# An antibody interface on a phage tail assembly chaperone

The binder, an antibody Fv, covers a mostly helical surface of a phage tail assembly chaperone from *Phyllobacterium*. Two stretches of the target form this surface, mixing hydrophobic side chains with charged ones, most of them acidic.

Target sequence: MRLVSEAIMLAHDDRRIELRPSLRAAYILEQKHGYDKLARGVFDCNLGIVYDIAALGSTDEIAVREFLNDMIERDGAQVIENLAPALYEFLILSFGLNHEPKPMKSKSTVTTSGPELSLEERFNQLFAHATGWLHWTPETVWNSTPAEIMLARDAHIELLHNIHSGSDTADKPSAPYDPLEEISPEEVSAGIAKLRAKHGSVARVK

Starting design: VH: QVQLKQSGPGLVQPGGSLSITCTVSGFSLTDDPIHWVRQSPGKGLEWLGVIRSGGTTSYNTPFTSRLSINKDNSKSQVFFKMNSLQSNDTAIYYCARLSYREGFFFFYWGQGTLVTVSA VL: DIQMTQSPVILSVSPGERVSFSCRASQSVRKYLHWYQQRTNGSPRLLIKYISQSVSGIPSRFSGSGSGTDFTLSINSVESEDIADYYCQQSLLLPYTFGAGTKLELK

Computed backbone of the complex, before any changes:
């Protein structure tokens, strides 16, 4: 799994447009289309899907639409097929499908029986964890990928277990996160400072 | 179980036409593109074209004037047709699936169709 | 079009030996490089996807490495069932292109 979200480049001839994977893009795209329709549309070179992905991935929606319009006008609509690998990578990174959740090493005699979370429920949970447990600003969270949020959350949970490990002499199950447990203000402040250094202009979601 | 089954071998005279039917099962043609690849002694494995879930096609440049790929979603069949065959078109022709659930690689292939072009 | 060059044309090895197959692309194909095995009278069989990723049903003795333009498929201990032709293929840009193949023989 990659630790750093790399920019995705749409390229044609000498022209380049950068897309930035983000939770915001995934959330809006999931609500509008759903992942399966998006992914199928990329493999089908569906122009509506291609334009929607590119617009939500760019900090300059007008520039990316002009890039696509010019590409089609110069070389025909079929050349959009050459963007399919980049668009698919953008979806995978934005939706967090390149990250496998870190399993907690806990054993319980209670059978787990909950339904799988929908993508929207997963995104809501990640947002809540990042803002509530990690004290990231909403802006920071929307501009982050699910993989970045999960990695930070897992590291935070691991830190909390390490802090409490010396006092735990009873056989109790490991919990992934308890929001009532103590969190170091210094750890939160350091994390927030690093994320603020990543911030640039953020495209408004329509 | 995903399967792609192709119609049997063909013998074609120079200038003739080739028709191959790829019948799929275990998935819907409305979900996944079907690609065509041939294997010849002269050029090895060579990508020919694709028909996508929505029905659009793309063809490799040397074949654009003589290749046509169509499908019937309700019959789960893809139809490959190539005209004006010559001896260097003698090859094994394959259909293969590309799926958004898997990625940009070919995991499922048809069994291949040997086509011989001879006078 | 992206040209894929494989070397050598033929590899002859004894069972149990390690073997490596080389593939070079005429321009970067990033991660969109895959390896296929083809036995006599068979269809291509996917061995390795995206340079080095494992494929379900493929023995662990097969591995891939490389980046950008230079790629290697390796078999760490060749078995008799590995006698076949091996092809690399790029899927970054249409038309997808294949190497000319490397034939594996056992002594």
């Amino acid at each position: 799994m990659r630790l750093v979200s790399e920019a995705i480049m749409l390229a044609h001839d000498d022209r380049r447009i950068e897309l930035r994977p983000s939770l915001r893009a995934a959330y809006i795209l999931e609500q509008k289309h759903g992942y399966d329709k998006l992914a199928r549309g990329v493999f089908d070179c569906n122009l509506g899907i291609v334009y929607d992905i590119a617009a939500l991935g760019s900090t300059d929606e007008i520039a990316v639409r002009e890039f696509l319009n010019d590409m089609i006008e110069r070389d025909g609509a079929q050349v959009i097929e050459n963007l399919a690998p980049a668009l698919y990578e953008f979806l995978i990174l934005s939706f967090g499908l390149n990250h496998e959740p870190k399993p907690m090493k806990s054993k319980s005699t209670v059978t787990t029986s909950g339904p799988e979370l929908s993508l929207e429920e997963r995104f809501n949970q990640l947002f809540a964890h990042a803002t509530g447990w990690l004290h990231w600003t909403p802006e920071t969270v929307w501009n982050s990928t699910p993989a970045e949020i999960m990695l930070a959350r897992d590291a935070h949970i691991e830190l909390l277990h390490n802090i409490h490990s010396g006092s735990d002499t009873a056989d109790k199950p490991s919990a992934p996160y308890d929001p009532l447990e103590e969190i170091s203000p210094e750890e939160v402040s350091a994390g927030i400072a690093k994320l603020r250094a990543k911030h640039g202009s953020v495209a408004r979601v329509k | 179980q995903v399967q792609l089954k192709q119609s049997g071998p063909g013998l074609v005279q120079p200038g003739g036409s080739l028709s191959i039917t790829c019948t799929v099962s275990g998935f819907s043609l409305t979900d996944d593109p079907i690609h065509w690849v041939r294997q010849s002694p002269g050029k090895g494995l060579e990508w020919l074209g694709v028909i996508r879930s929505g029905g659009t096609t793309s063809y490799n440049t040397p074949f654009t004037s003589r290749l046509s790929i169509n499908k019937d979603n309700s019959k789960s069949q893809v139809f490959f047709k190539m005209n004006s065959l010559q001896s260097n078109d003698t090859a094994i022709y394959y259909c293969a699936r590309l799926s958004y659930r898997e990625g940009f690689f070919f995991f499922y292939w048809g069994q291949g169709t040997l086509v011989t072009v001879s006078a | 079009d992206i040209q894929m060059t494989q070397s050598p044309v033929i590899l002859s090895v004894s069972p149990g030996e390690r073997v490596s197959f080389s593939c070079r692309a005429s321009q970067s194909v990033r991660k969109y490089l895959h390896w296929y095995q083809q036995r006599t009278n068979g269809s291509p069989r996917l061995l390795i996807k995206y340079i080095s990723q494992s494929v379900s049903g493929i023995p662990s003795r097969f591995s891939g490495s490389g980046s950008g333009t230079d790629f290697t498929l390796s078999i760490n201990s060749v078995e008799s069932e590995d006698i076949a032709d091996y092809y690399c293929q790029q899927s970054l840009l249409l038309p997808y292109t294949f190497g000319a193949g490397t034939k594996l023989e056992l002594k």

All structures and outcomes here come from computed predictions, not measurements. Numbering runs sequentially along each chain rather than following an antibody scheme. Binder residues are marked heavy or light; all others belong to the target.

## Aromatic contacts and the polar rim

In trial 1, our model estimates that heavy Y100H with light Y32F leaves binding about the same. In CDR-H3, heavy Y100 lies against D36, A39, R40 and F43 and makes a backbone hydrogen bond with Y88. Histidine loses that bond but hydrogen-bonds to D36 and keeps the remaining packing. In CDR-L1, light F32 still rests on P85 but lacks the hydroxyl that bonded to E89 and the P85 backbone. Retaining both rings may preserve the fit. Neither mutation is kept.

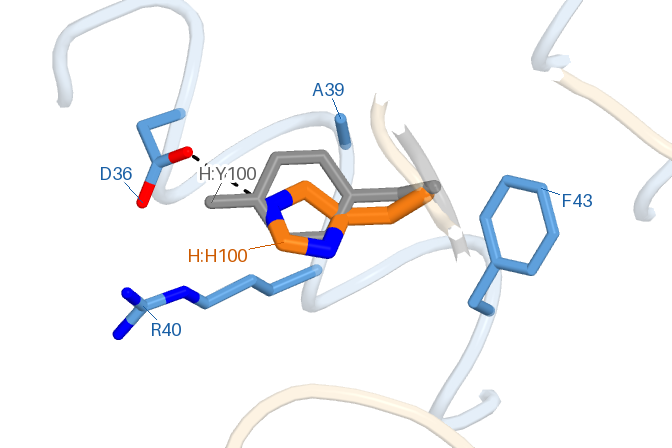
Heavy Y100H beside target D36, A39, R40 and F43, with the old side chain gray, the new one orange and target residues blue. These views use one predicted model apiece and draw its polar contacts as dashes; the text follows the consensus of the predictions, so the two can differ.

Trial 2 makes two changes to CDR-L3, light S91R and light L93Q. The predicted outcome is a steep decline. Light S91 only grazes P85, while light L93 leans on N82. The variant cannot be placed confidently, so crowding by arginine and lost leucine packing are both only possibilities. The pair is discarded.

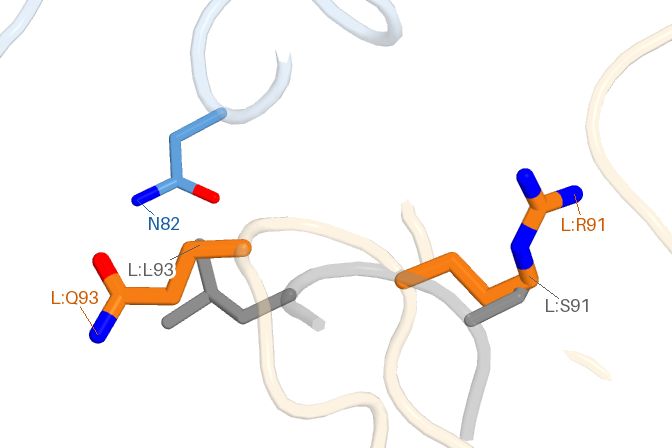
Light S91R and light L93Q with target N82.

Engineered into the running best in trial 3, heavy S58N and heavy Y100V greatly loosen predicted binding. Heavy S58, in CDR-H2, hydrogen-bonds to E81, and asparagine may fit that spot poorly. Valine is probably too short to replace the tyrosine ring. No reliable structure emerges, and neither mutation can be blamed alone. Both are dropped.

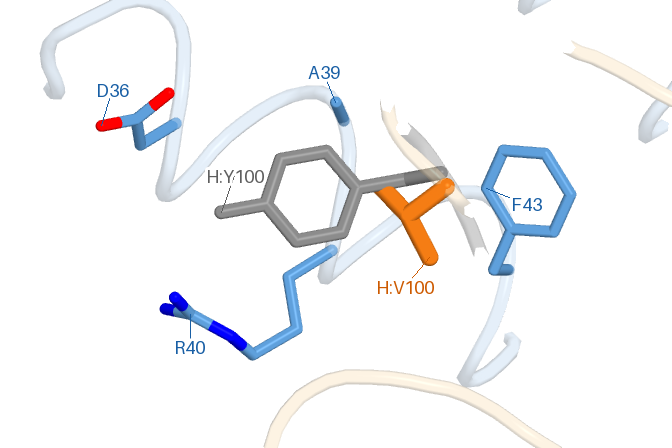
Heavy Y100V with target D36, A39, R40 and F43.

Swapping in light Y32F alone, in trial 4, is expected to leave an equally good binder. The ring again stays on P85 without its hydrogen bonds, while neighbouring light K31 forms a salt bridge with E89. The hydroxyl seems dispensable, perhaps because lysine compensates. The starting design remains the running best.

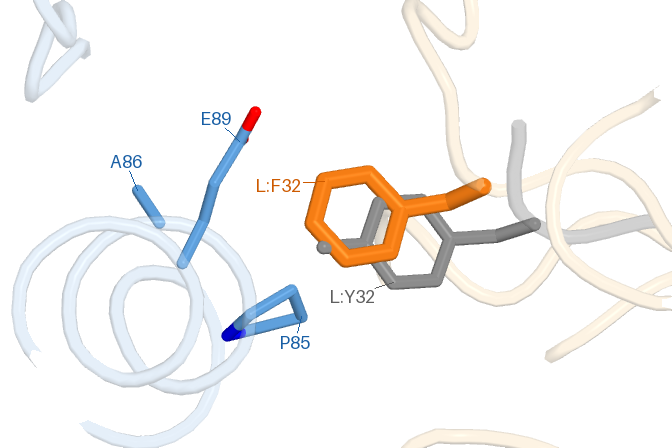
Light Y32F with target P85, A86 and E89.

In the presence of heavy S53E, in trial 5, predicted binding appears greatly diminished. This CDR-H2 serine holds D44 through backbone and side-chain hydrogen bonds. Glutamate would replace a small donor with a longer acid facing another acid, a plausible reason why the variant finds no dependable placement. Serine stays.

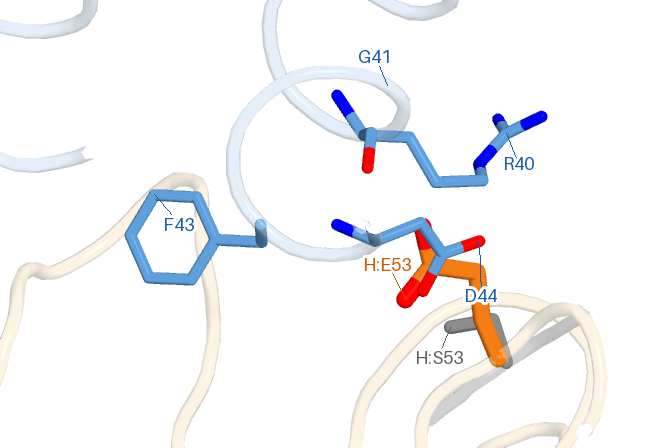
Heavy S53E, laid onto the earlier design's pose, with target R40, G41, F43 and D44.

## CDR-H3 and target F43

In trial 6, our model estimates that heavy L98Q boosts binding. Both leucine and glutamine sit against F43, and heavy D31, which already forms a salt bridge with R40, now packs against it too. Glutamine's flexible, polar-tipped side chain may suit this spot, though the contacts do not fully explain the gain. This variant becomes the running best.

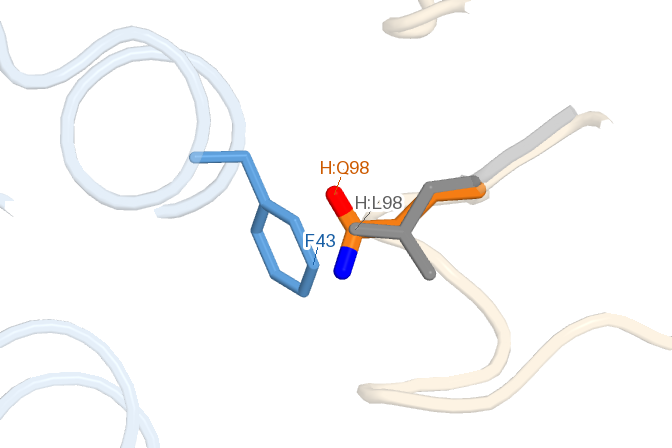
Heavy L98Q with target F43.

Trial 7 changes the same position with heavy Q98F. The outcome for predicted binding is a large decline. Phenylalanine still touches F43, and heavy P33 joins it, but heavy D31 loses its packing on R40 and heavy R52 its packing on C45. Light K31 also comes near the like-charged R2. A rigid ring bulkier than leucine or glutamine probably disturbs the surrounding fit. Glutamine is retained.

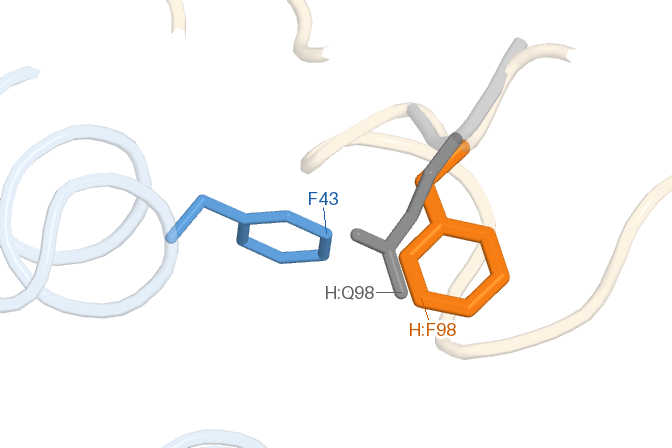
Heavy Q98F with target F43, the old binder laid onto the new pose.

Introduced in trial 8, the heavy S99T mutation sharply loosens predicted binding. Either residue merely brushes F43, although heavy R52 again loses its packing on C45. The contacts explain little of so large a drop; the added methyl may strain the loop. The mutation is dropped.

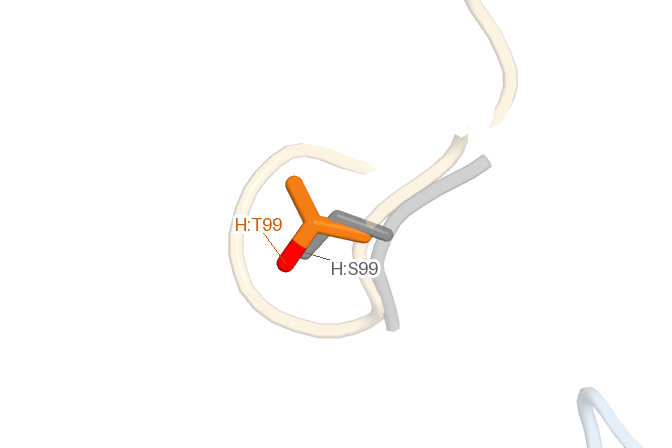
Heavy S99T, with no target residue close enough to be drawn.

Swapping in heavy Y100F, in trial 9, should leave about as good a binder, according to the model. The ring still covers D36, A39, R40 and F43, and heavy R101 takes over the backbone hydrogen bond with Y88. As with histidine, the flat ring seems to matter more than the hydroxyl. Tyrosine is carried forward.

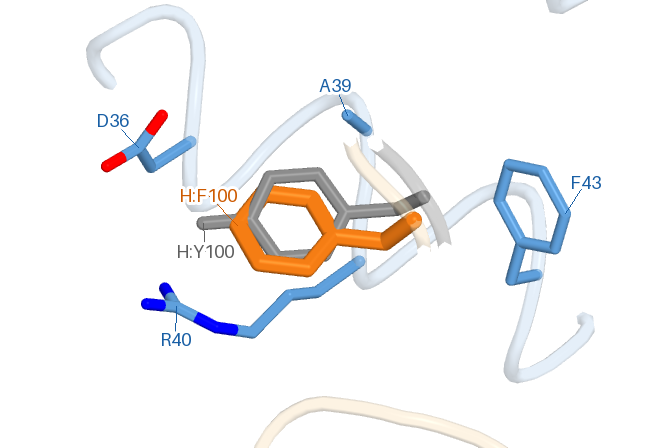
Heavy Y100F with target D36, A39, R40 and F43.

With heavy P33I and heavy Q98G present in trial 10, modelled binding appears much diminished. Heavy P33, in CDR-H1, lies at the fringe of F43, while heavy Q98 presses against it. Glycine removes that side chain and may slacken the loop, but isoleucine could also be responsible. The variant has no trustworthy structure and is set aside.

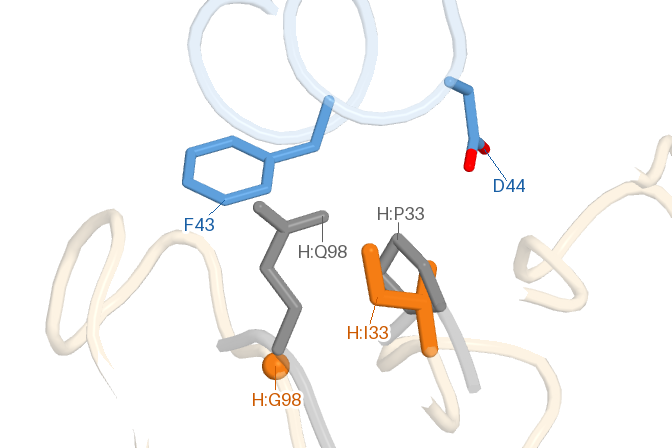
Heavy P33I and heavy Q98G with target F43 and D44.

## The loops around target D44 and the periphery

In trial 11, our model estimates that heavy G54D with light K31L boosts binding. In CDR-H2, glycine's backbone hydrogen bond to D44 gives way to packing by aspartate, despite the like charges. Light K31 only skims E89, and leucine makes no lasting target contact. The binder shifts: heavy Y100 gains a hydrogen bond to D36 and light Y32 packs against E89, while heavy D31 and heavy R52 lose their packing on R40 and C45, respectively. The new seating may explain the gain, but neither mutation can be credited alone. Both enter the running best.

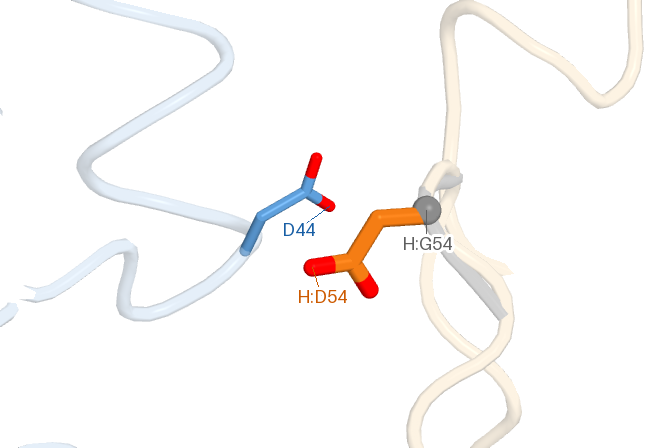
Heavy G54D with target D44, the old binder laid onto the new pose.

Trial 12 introduces heavy S99L and, in CDR-L2, light S56Y. The predicted outcome is a severe decline. Heavy S99 scarcely reaches F43, light S56 has no consistent target contact, and the variant's placement is uncertain. The earlier threonine result suggests that heavy position 99 has little room, though the tyrosine may contribute. Neither is kept.

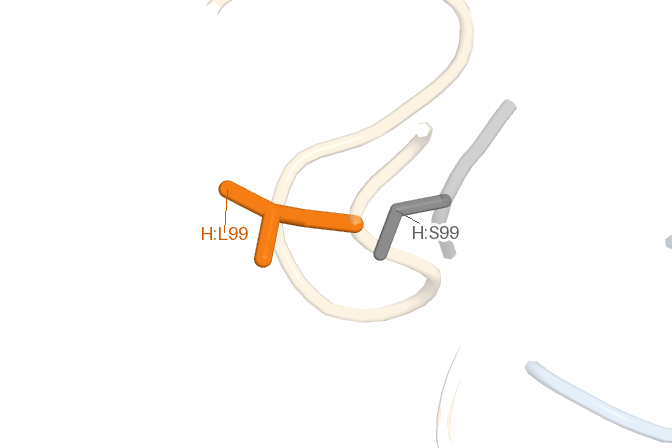
Heavy S99L, with no target residue near enough to be drawn.

Engineered into the running best in trial 13, heavy P33L tightens predicted binding. Where proline hardly reaches F43, leucine packs against it. The binder shifts again, and heavy Y100 gains a hydrogen bond to R40. The longer hydrophobic side chain probably fills space beside F43. Isoleucine's earlier showing is no contradiction, since it branches differently and came with heavy Q98G. Leucine is kept.

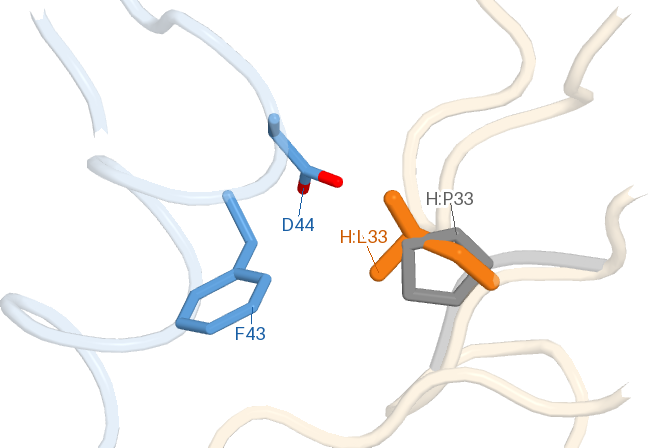
Heavy P33L with target F43 and D44.

Swapping in heavy R52Y, in trial 14, is predicted to leave a far weaker binder. This CDR-H2 arginine forms a salt bridge with E81, hydrogen-bonds to the F43 backbone and lies against D44. Tyrosine packs against F43, D44 and C45 but offers E81 only a hydrogen bond; the binder moves, and heavy D54 loses its packing on D44. Added packing apparently cannot replace a positive charge between two acids. Arginine stays.

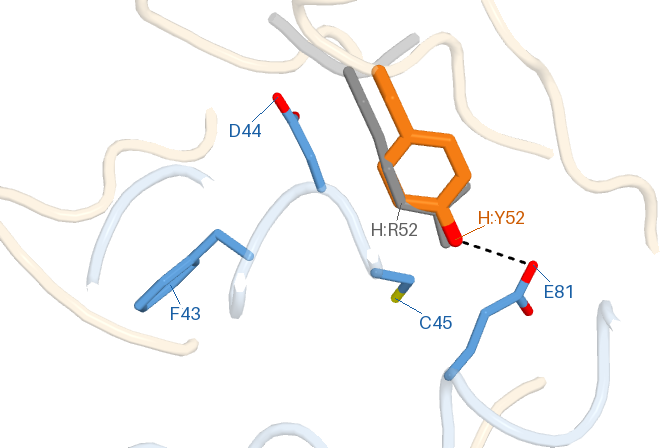
Heavy R52Y with target F43, D44, C45 and E81.

## The resulting interface

The best design, from trial 13, carries heavy P33L, heavy G54D, heavy L98Q and light K31L. Its interface is modelled with confidence, and it is predicted to bind far better than the starting design.

Final design: VH: QVQLKQSGPGLVQPGGSLSITCTVSGFSLTDDLIHWVRQSPGKGLEWLGVIRSDGTTSYNTPFTSRLSINKDNSKSQVFFKMNSLQSNDTAIYYCARQSYREGFFFFYWGQGTLVTVSA VL: DIQMTQSPVILSVSPGERVSFSCRASQSVRLYLHWYQQRTNGSPRLLIKYISQSVSGIPSRFSGSGSGTDFTLSINSVESEDIADYYCQQSLLLPYTFGAGTKLELK

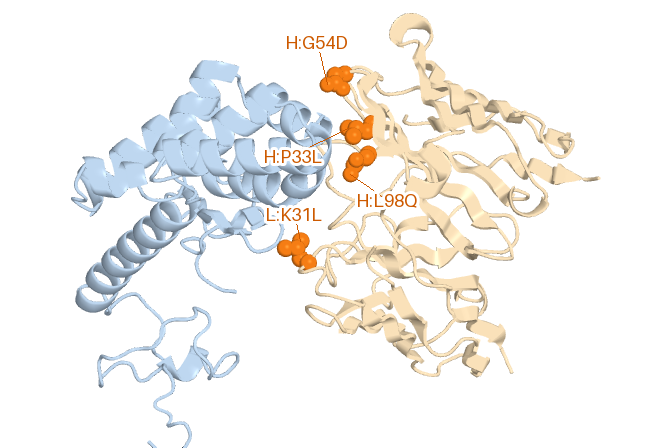
The whole final complex, with the target pale blue, the binder pale orange and side chains that differ from the start as orange spheres.

## What the target wants

The predictions favor enclosing target F43 with leucine at heavy 33, glutamine at heavy 98 and a ring at heavy 100, alongside the untested heavy F104. Target P85 accepts either tyrosine or phenylalanine at light 32.

Around target D44 and E81, they favor arginine at heavy 52 and a small hydrogen-bond donor at heavy 53. Heavy S58 also bonds to E81, while heavy D31 and light R30, neither of them varied, form salt bridges with R40 and E89. Aspartate at heavy 54 is supported only together with leucine at light 31.

The predictions argue against phenylalanine at heavy 98, enlarging heavy S99, glutamate at heavy 53 and trading the charge of heavy R52 for a ring.